# Reading an antibody interface on a DUF721 protein

The target was a DUF721 domain-containing protein from Spirochaetales, possibly one domain of a larger chain, and the binder was an antibody Fv.

Target sequence: MVLRRLKIDPHDPKNSLGFAWQEIVTERLYPHVKIVDIKMHTLVLRADHPSWAQITMMQQKRIIGELQRRYPSLEITTIQVIT

Starting design: VH: EVQLVQSGGDLVQPGGSLRLSCAVSGFAPSFYVITWVRQAPGRGLEWVSLIVGSIVPFYADSVKGRFTISRDNSKNTLYLQMNSLRVEDTAVYYCARIDIVPGYGVYLGYWGQGTLVTVSS VL: DIQMTQSPSALSASVGDRVTITCQASQDIDDDVNWYQQKPGKAPKLLIYDASTLHTGVPSRFSGGGSGTDFTFTISSLQPEDIATYYCHQLYDIDQTFGQGTKVELK

Predicted complex (target, then binder):
């Protein structure tokens, strides 16, 4: 239950992971890979094809690094890609 | 044993075409990313192209529109079709498998032996 | 593209010497750096990935370090079989790039 309005910091335009997702992945990857969930320290992604899942895993270090820079409080250390 | 065996290198004139082959064994190529890397004589390594799975290609800007990477699943062979060749395309061309260590490393773990392409009048 | 600037371009050292090669990325790439060894007429061979992790079967005299933009590769005690050209490599972007190479020769 959210007991107060979502804390929105008007000086931090990157509070929304959905907004940052376009900046984190390449233009070519973005249409094919969506954020599904965050479970503990794992970002769960869905790719629309196994090849796009493989491309995502090839870029996993970049994606994790950008998430840790932009969202350090989420403590994301791994990515899981489902199809 | 993992092997990448290359062929198709030749001497061609500027504006010509050539197709390089990379025959793989010891792994299913559809489950790996395969890349082409070239090395001009006396120079360093330069990435050229890669293909992910069966159908998703990527190209370096220097070869976009001129080179096409593809594969033939029935022959476990990858191809680099090179068109509108220029003198600066002269190089040894390597194919390599990109290995992905779950959660961590991404590197070129296995390389073909290289094949020389010379573009000269 | 992410540029990888490698130095020196060449060096001479004696057997037993400590050899250090550096590589600088044009942007922060975390520890996503690989190091390859290439002998004349041969394909490159992976030595180190993730800046500091030795690939299987690589002798312990090879090591790597760094993160962000500045990376080092070290041979703690040069052996005759280590005469080769060494390359750093990034695959942080799909548009992967290599350093210019460092040719290591015997003095």
């Amino acid at each position: 239950m959210v007991l107060r309005r979502l804390k929105i910091d008007p000086h931090d335009p990157k509070n929304s992971l959905g907004f940052a997702w376009q900046e984190i992945v390449t233009e070519r990857l973005y249409p094919h890979v969506k954020i599904v969930d965050i479970k503990m320290h794992t970002l769960v992604l869905r790719a629309d094809h196994p090849s796009w899942a493989q491309i995502t895993m090839m870029q996993q270090k970049r994606i994790i690094g950008e998430l840790q820079r932009r969202y350090p409080s989420l403590e994301i250390t791994t990515i899981q890609v489902i199809t | 044993e993992v092997q990448l065996v290359q062929s198709g290198g030749d001497l061609v004139q500027p504006g010509g075409s050539l197709r390089l082959s990379c025959a793989v064994s010891g792994f299913a190529p559809s489950f790996y990313v395969i890349t082409w890397v070239r090395q001009a004589p006396g120079r360093g390594l330069e990435w050229v192209s890669l293909i992910v799975g069966s159908i998703v290609p990527f190209y370096a800007d220097s070869v976009k529109g001129r080179f096409t990477i593809s594969r033939d699943n029935s022959k476990n062979t990858l191809y680099l079709q090179m068109n509108s060749l220029r003198v600066e395309d002269t190089a040894v061309y390597y194919c390599a498998r990109i290995d992905i260590v779950p959660g961590y490393g991404v590197y070129l773990g296995y390389w073909g032996q290289g094949t020389l392409v010379t573009v000269s009048s | 593209d992410i540029q990888m600037t490698q130095s020196p371009s060449a060096l001479s050292a004696s057997v037993g010497d400590r050899v250090t090669i550096t590589c600088q990325a044009s942007q922060d790439i975390d520890d996503d750096v690989n190091w390859y060894q290439q002998k004349p007429g041969k394909a490159p061979k992976l030595l180190i990935y993730d800046a500091s992790t030795l690939h299987t079967g690589v002798p312990s005299r090879f090591s790597g370090g760094g993160s962000g933009t500045d990376f080092t590769f070290t041979i703690s005690s040069l052996q005759p079989e280590d005469i080769a050209t060494y390359y750093c490599h990034q695959l942080y972007d799909i548009d992967q790039t290599f350093g210019q190479g460092t040719k290591v020769e015997l003095k």

Residues are numbered sequentially along each chain, not by an antibody convention. All structures and outcomes here came from computation, and none was measured in an experiment.

The starting Fv sat on a largely helical surface. Heavy Val33, Val52, Val56 and Phe58 gathered around the target's Ser51, Trp52, Gln54 and Ile55, with Phe58 also reaching Arg28 in a loop. CDR-H3 covered target Met57 and Met58 and made backbone hydrogen bonds to Gln60. The light chain supplied charge: Asp31 and Asp50 paired with target Lys61, and Asp93 with Arg62.

Each step mutated the best design so far, called the parent, and was compared with it.

## 1. Heavy V56I/P57T

Heavy V56I/P57T was predicted to improve binding, and this design became the parent. In CDR-H2, Ile56 kept valine's contacts with target Trp52 and Ile55 and extended to Ser51. Pro57 had only grazed target Arg28, whereas Thr57 made a backbone hydrogen bond to it. Replacing proline frees a backbone NH and relaxes the loop, which may have allowed that bond. Either mutation could have supplied the gain.

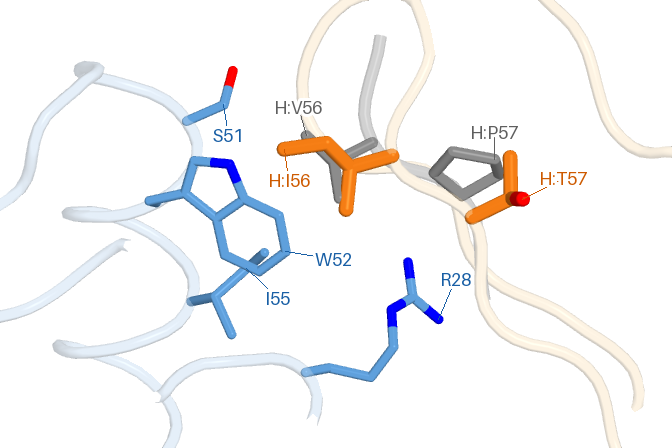
Heavy V56I/P57T beside target Arg28, Ser51, Trp52 and Ile55, with old side chains gray, new ones orange and target residues blue. These views use one predicted model apiece and draw its polar contacts as dashes; only those that persist from model to model count as bonds in the text.

## 2. Heavy S30K/Y32L

Heavy S30K/Y32L left predicted binding about level, so the parent stayed. Both CDR-H1 residues had only brushed target Gln54, and neither replacement made a lasting contact. Elsewhere, gains and losses may have cancelled: light Asp95 paired with target Arg28 and heavy Phe58 reached Trp52, while heavy Thr57 lost its hydrogen bond and Val33 left target Met58.

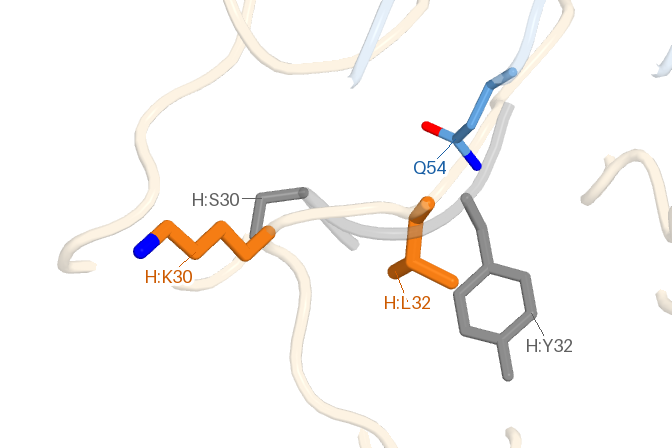
Heavy S30K/Y32L near target Gln54.

## 3. Heavy V52P/F58L, light D32F/Y92V

Heavy V52P/F58L with light D32F/Y92V came out far behind in the prediction and was dropped. The complex could not be modelled reliably, so only the old contacts offered clues. Heavy Val52 and Phe58 had both lain against target Ile55, light Asp32 against Lys61, and light Tyr92 against Lys61 and Arg62. Disturbing both chains' footholds at once may have been too much.

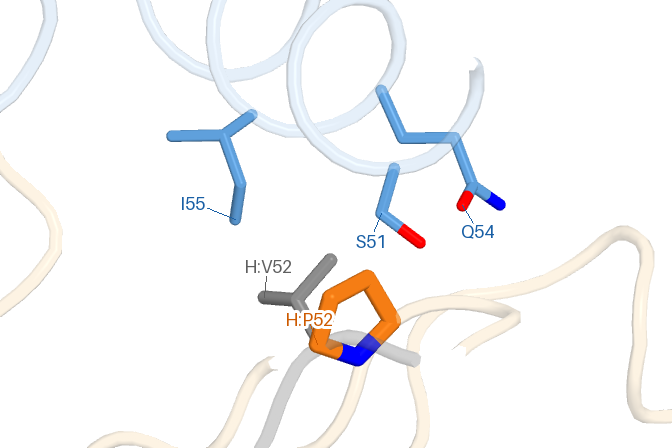
Heavy V52P with target Ser51, Gln54 and Ile55.

## 4. Light D30M

Light D30M was expected to help binding and was carried forward. Asp30, in CDR-L1, had made only glancing contact with target Lys61 and Gly65. Methionine settled against both and against Ile64, while heavy Pro102 gained contact with target Met57. A flexible, nonpolar side chain plausibly suited this patch, since glycine leaves a helix surface open and lysine has a hydrocarbon stem. Here the gain could be assigned to a single mutation.

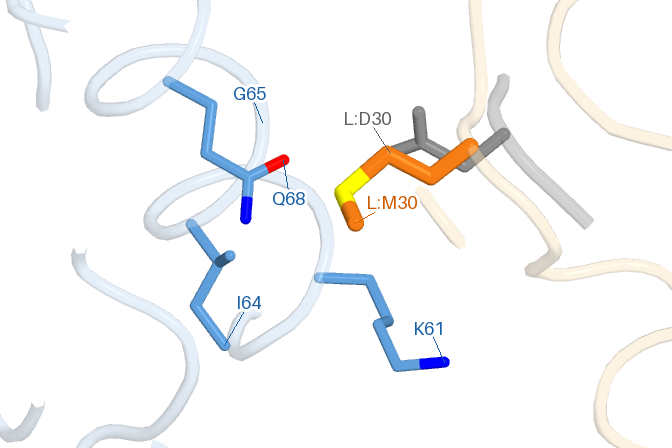
Light D30M with target Lys61, Ile64, Gly65 and Gln68.

## 5. Heavy F58W/P102N

The prediction for heavy F58W/P102N was essentially unchanged, and the parent was kept. Tryptophan retained target Arg28 and Ile55 and added Leu29 and Trp52. In CDR-H3, however, Asn102 gave up proline's contact with target Met57. Heavy Val101 also lost its hydrogen bond to Gln60, and light Met30 slipped off Ile64. The larger ring may have offset these losses.

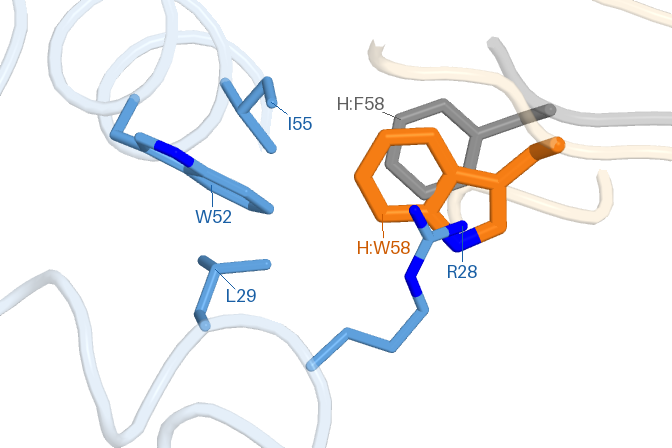
Heavy F58W among target Arg28, Leu29, Trp52 and Ile55.

## 6. Heavy G53Y/I98V, light D32Y/Y92A

Heavy G53Y/I98V plus light D32Y/Y92A was predicted to impair binding severely and was discarded. No dependable binding mode emerged. Heavy Gly53 and Ile98 had lightly touched target Ser51 and Met58, respectively. Alanine removed the light Tyr92 ring from Lys61 and Arg62, while tyrosine replaced the acidic light Asp32 beside Lys61. As in step 3, those two light positions changed together, but the heavy mutations could also have been responsible.

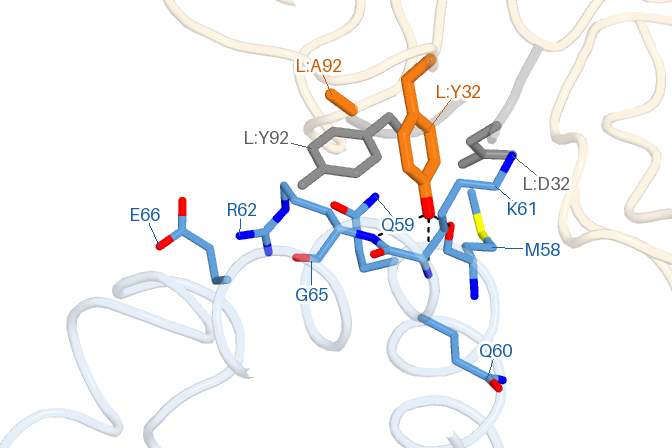
Light D32Y/Y92A with target Met58 through Arg62, Gly65 and Glu66.

## 7. Heavy G53F, light D31E/D50V/D93S

Combining heavy G53F with light D31E/D50V/D93S was expected to hurt binding greatly, and the parent stood. Phe53 found new contacts with target Pro50, Ser51 and Gln54, but the light-chain salt bridges to Lys61 and Arg62 disappeared. Even Glu31, which kept the charge, no longer engaged Lys61. Heavy Phe31 lost its hydrogen bond to Gln54, and CDR-H3 withdrew from Met57. Lost charge pairing was a likely cause, though the bulk at heavy 53 may have contributed.

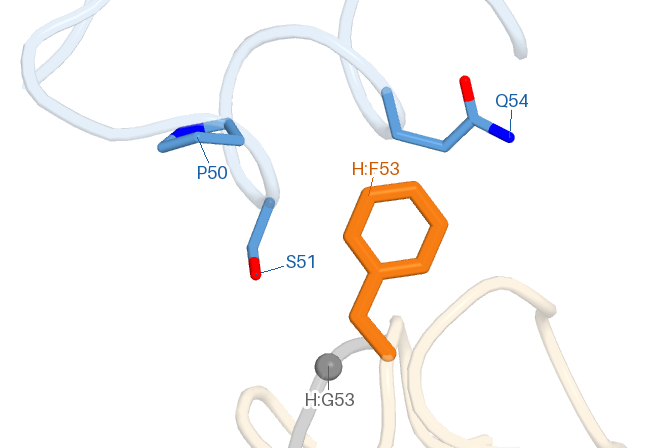
Heavy G53F against target Pro50, Ser51 and Gln54.

## 8. Heavy L50Y/G103S, light D50Q/Y92E

Heavy L50Y/G103S with light D50Q/Y92E fell far behind in the prediction and was set aside. Its placement on the target was too uncertain to interpret. In the parent, heavy Leu50 had skimmed target Met58, and the backbone of Gly103 had bonded to Gln60. Light D50Q removed a charge partner of Lys61, and Y92E removed the ring beside Lys61 and Arg62. A new acid near those basic residues did not rescue the combination.

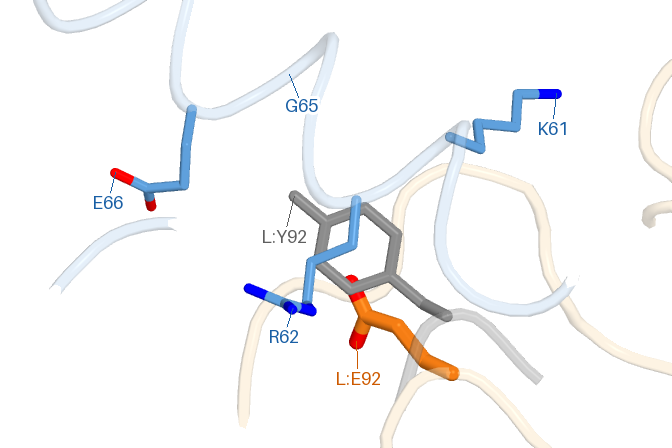
Light Y92E with target Lys61, Arg62, Gly65 and Glu66.

## 9. Heavy F31K/Y104K/V106T, light L91F

Heavy F31K/Y104K/V106T with light L91F came out ahead in the prediction and became the parent. Light Phe91, in CDR-L3, rested on target Met58, which leucine had hardly reached, and heavy Ile98 also closed onto it. Heavy Lys31 preserved the hydrogen bond to Gln54, as a backbone interaction can when the side chain changes. Heavy Lys104 lost tyrosine's backbone bond to Lys61, and Thr106 touched Met58 less than valine had. Aromatic packing on methionine was an attractive explanation for the gain, but no variant isolated it.

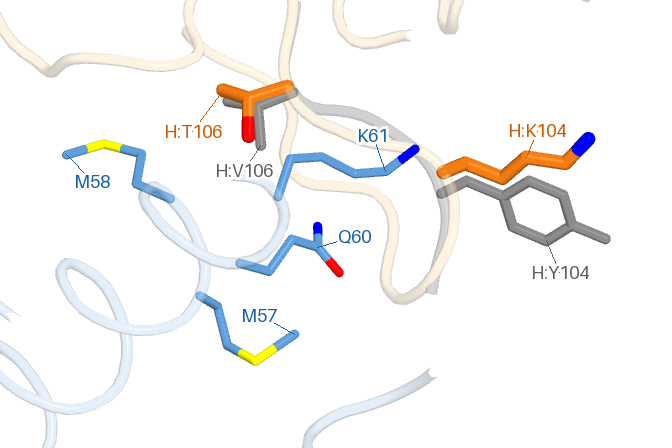
Heavy Y104K/V106T near target Met57, Met58, Gln60 and Lys61.

## 10. Heavy F58L/G103N, light Y92H/I94M

Heavy F58L/G103N together with light Y92H/I94M was predicted to impair binding and was not retained. Heavy Leu58 kept target Arg28 but lost Ile55, while Asn103 kept the bond to Gln60 and added Thr78. Light His92 still covered Lys61 and Arg62. Light Met94 spread onto Ile55 and Met58 but lost its backbone bond to Gln59. The salt bridge from light Asp93 to Arg62 also broke, and the added packing apparently could not repay these losses.

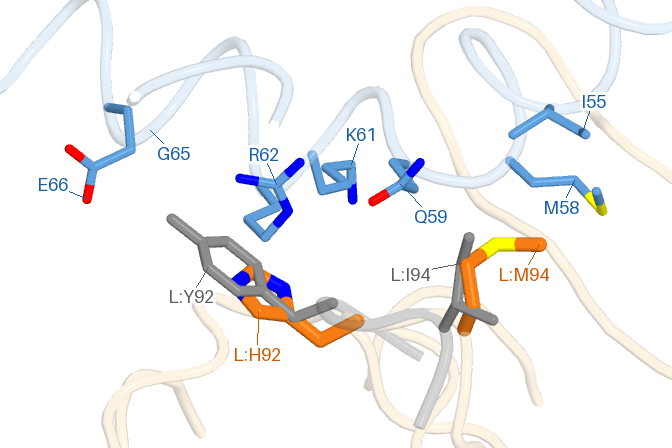
Light Y92H/I94M with target Ile55, Met58, Gln59, Lys61, Arg62, Gly65 and Glu66.

## 11. Heavy L108F

Heavy L108F made no appreciable difference to predicted binding and was not adopted. Neither leucine nor phenylalanine engaged the target from this CDR-H3 position, so the added ring presumably had nothing to contribute.

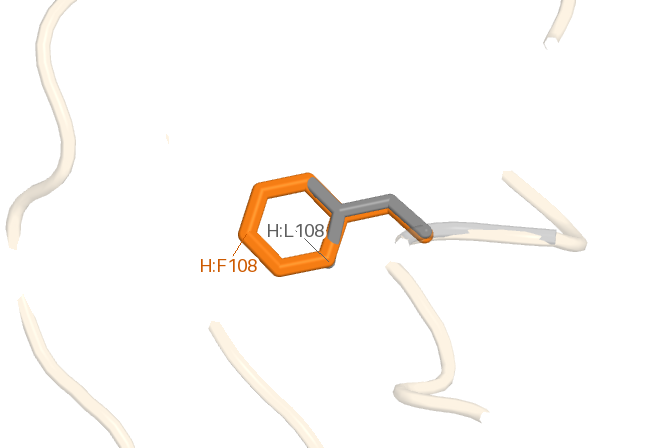
Heavy L108F, with no target residue close enough to be drawn.

## 12. Heavy V52I/V101L/P102G, light D93N

A large predicted loss of binding followed heavy V52I/V101L/P102G with light D93N, so the parent remained. Heavy Ile52 touched the same target residues as valine. Leu101 lost the backbone bond to Gln60, and Gly102 left Met57, perhaps because the loop became more flexible. Light Asn93, similar in shape to aspartate but neutral, could not form the salt bridge to Arg62, and light Met30 left Ile64 and Gly65. Step 5 had absorbed similar CDR-H3 losses, which cast some suspicion on the missing charge.

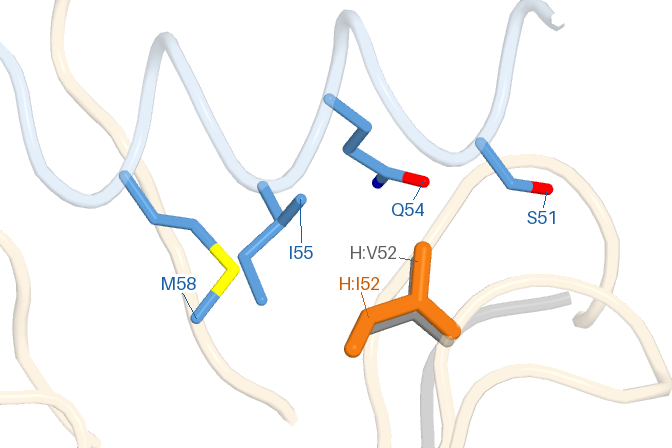
Heavy V52I beside target Ser51, Gln54, Ile55 and Met58.

## 13. Light D32W/Y92Q

Light D32W/Y92Q was expected to hurt binding badly and was rejected. Trp32 still lay against target Lys61, but Gln92 held only Arg62, and light Met30 lost Ile64. These modest contact changes did not fully explain so large a drop. Removing negative charge near Lys61, crowding by tryptophan and losing the tyrosine ring were all possible causes.

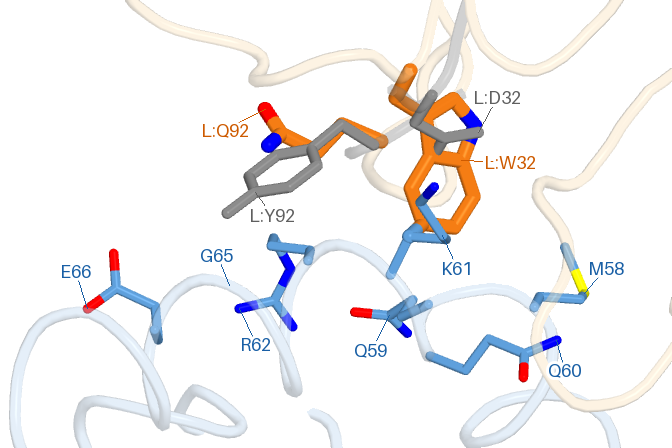
Light D32W/Y92Q with target Met58 through Arg62, Gly65 and Glu66.

## 14. Heavy G53M/K104R/G105L, light D31M

The prediction put heavy G53M/K104R/G105L with light D31M far behind the parent, which was kept. Heavy Met53 reached target Pro50, Ser51 and Gln54, Arg104 made a backbone bond to Gln60, and Leu105 met Lys61. Against this, light Met31 abandoned the salt bridge to Lys61, and heavy Lys31, Ile98 and Pro102 lost their holds on Gln54, Met58 and Met57, respectively. The pattern echoed step 7, suggesting that bulk at heavy 53 displaced established contacts.

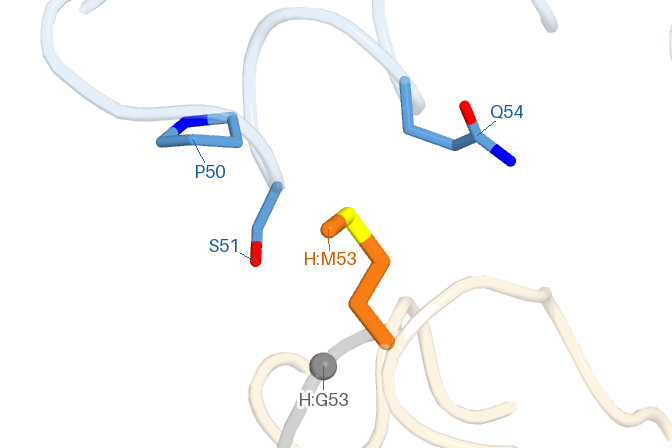
Heavy G53M against target Pro50, Ser51 and Gln54.

## 15. Heavy F58Y, light D31S

With heavy F58Y and light D31S, predicted binding held roughly steady, and the parent did not change. Heavy Tyr58 stayed on target Arg28 but left Ile55. Light Ser31 exchanged the salt bridge to Lys61 for a hydrogen bond. A short polar partner therefore seemed sufficient there, at least with light Asp50 still present.

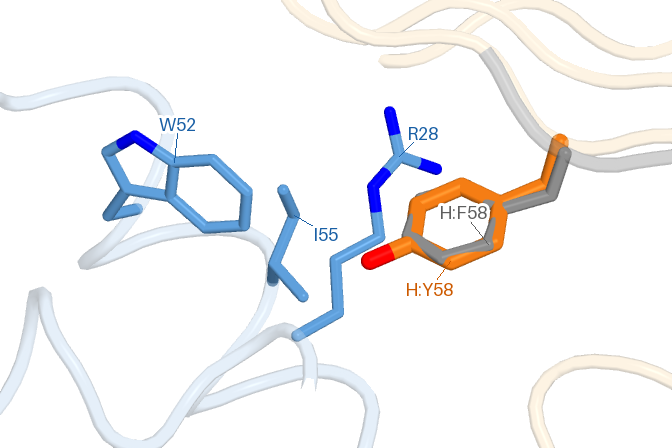
Heavy F58Y with target Arg28, Trp52 and Ile55.

## 16. Heavy F58I/I98F/K104R/T106I

Heavy F58I/I98F/K104R/T106I was predicted to impair binding sharply and was not carried forward. Ile58 traded target Ile55 for Trp52, Phe98 and Ile106 both pressed on Met58, and Arg104 made a backbone bond to Lys61. The whole Fv shifted: heavy Ile56 left Ile55 and Thr57 lost its bond to Arg28, although new contacts formed nearby. Crowding around Met58 or loss of the ring at heavy 58 may have driven the movement.

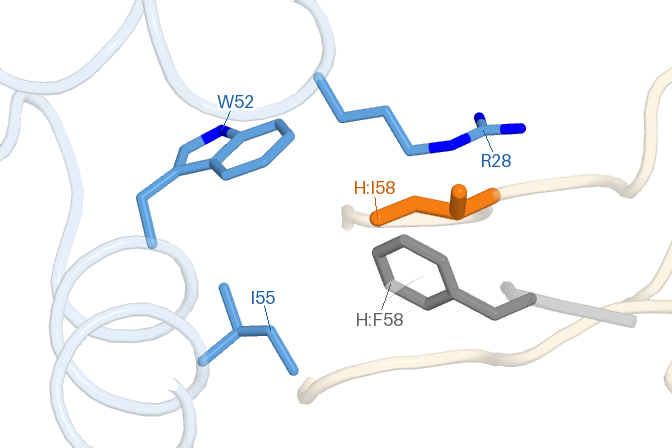
Heavy F58I with target Arg28, Trp52 and Ile55.

## The best design and what the target favored

The design from step 9 was the best overall and came out far ahead of the start in the prediction, with a confidently modelled interface. It carried heavy F31K/V56I/P57T/Y104K/V106T and light D30M/L91F.

Final design: VH: EVQLVQSGGDLVQPGGSLRLSCAVSGFAPSKYVITWVRQAPGRGLEWVSLIVGSIITFYADSVKGRFTISRDNSKNTLYLQMNSLRVEDTAVYYCARIDIVPGKGTYLGYWGQGTLVTVSS VL: DIQMTQSPSALSASVGDRVTITCQASQDIMDDVNWYQQKPGKAPKLLIYDASTLHTGVPSRFSGGGSGTDFTFTISSLQPEDIATYYCHQFYDIDQTFGQGTKVELK

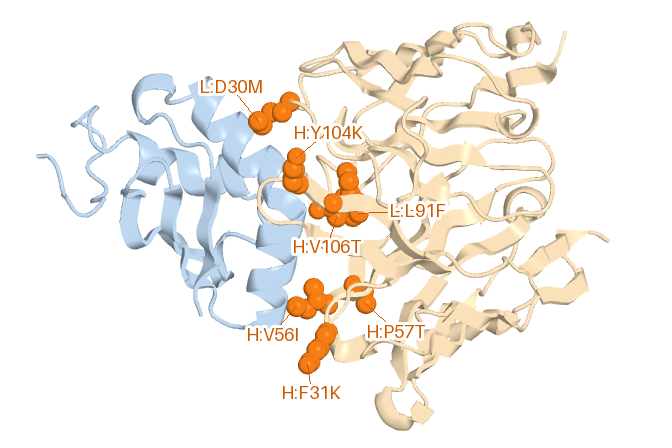
The whole final complex, with the target pale blue, the binder pale orange and side chains that differ from the start as orange spheres.

The predictions favored nonpolar cover for target Ile55, Met57 and Met58, supplied by heavy Val33, Val52, Ile56, Ile98, Ile100 and Pro102 and light Phe91. Heavy 58 did best with an aromatic ring beside Arg28. Backbone hydrogen bonds tied heavy 31 to Gln54, heavy 57 to Arg28, heavy 101 and 103 to Gln60, and light 94 to Gln59.

Around target Lys61 and Arg62, they favored keeping light Asp32, Asp50, Asp93 and Tyr92, with a short polar residue, aspartate or serine, at light 31. The clearest single lesson was methionine at light 30, covering Lys61, Ile64 and Gly65.

The changes to avoid were bulk at heavy Gly53, aliphatic residues at heavy 58, loss of the acids at light 50 and 93, and replacing light Asp32 and Tyr92 together. Each was tested alongside other mutations, so these remain inferences. Overall, the predictions favored added packing that left the charge pairs around Lys61 and Arg62 intact.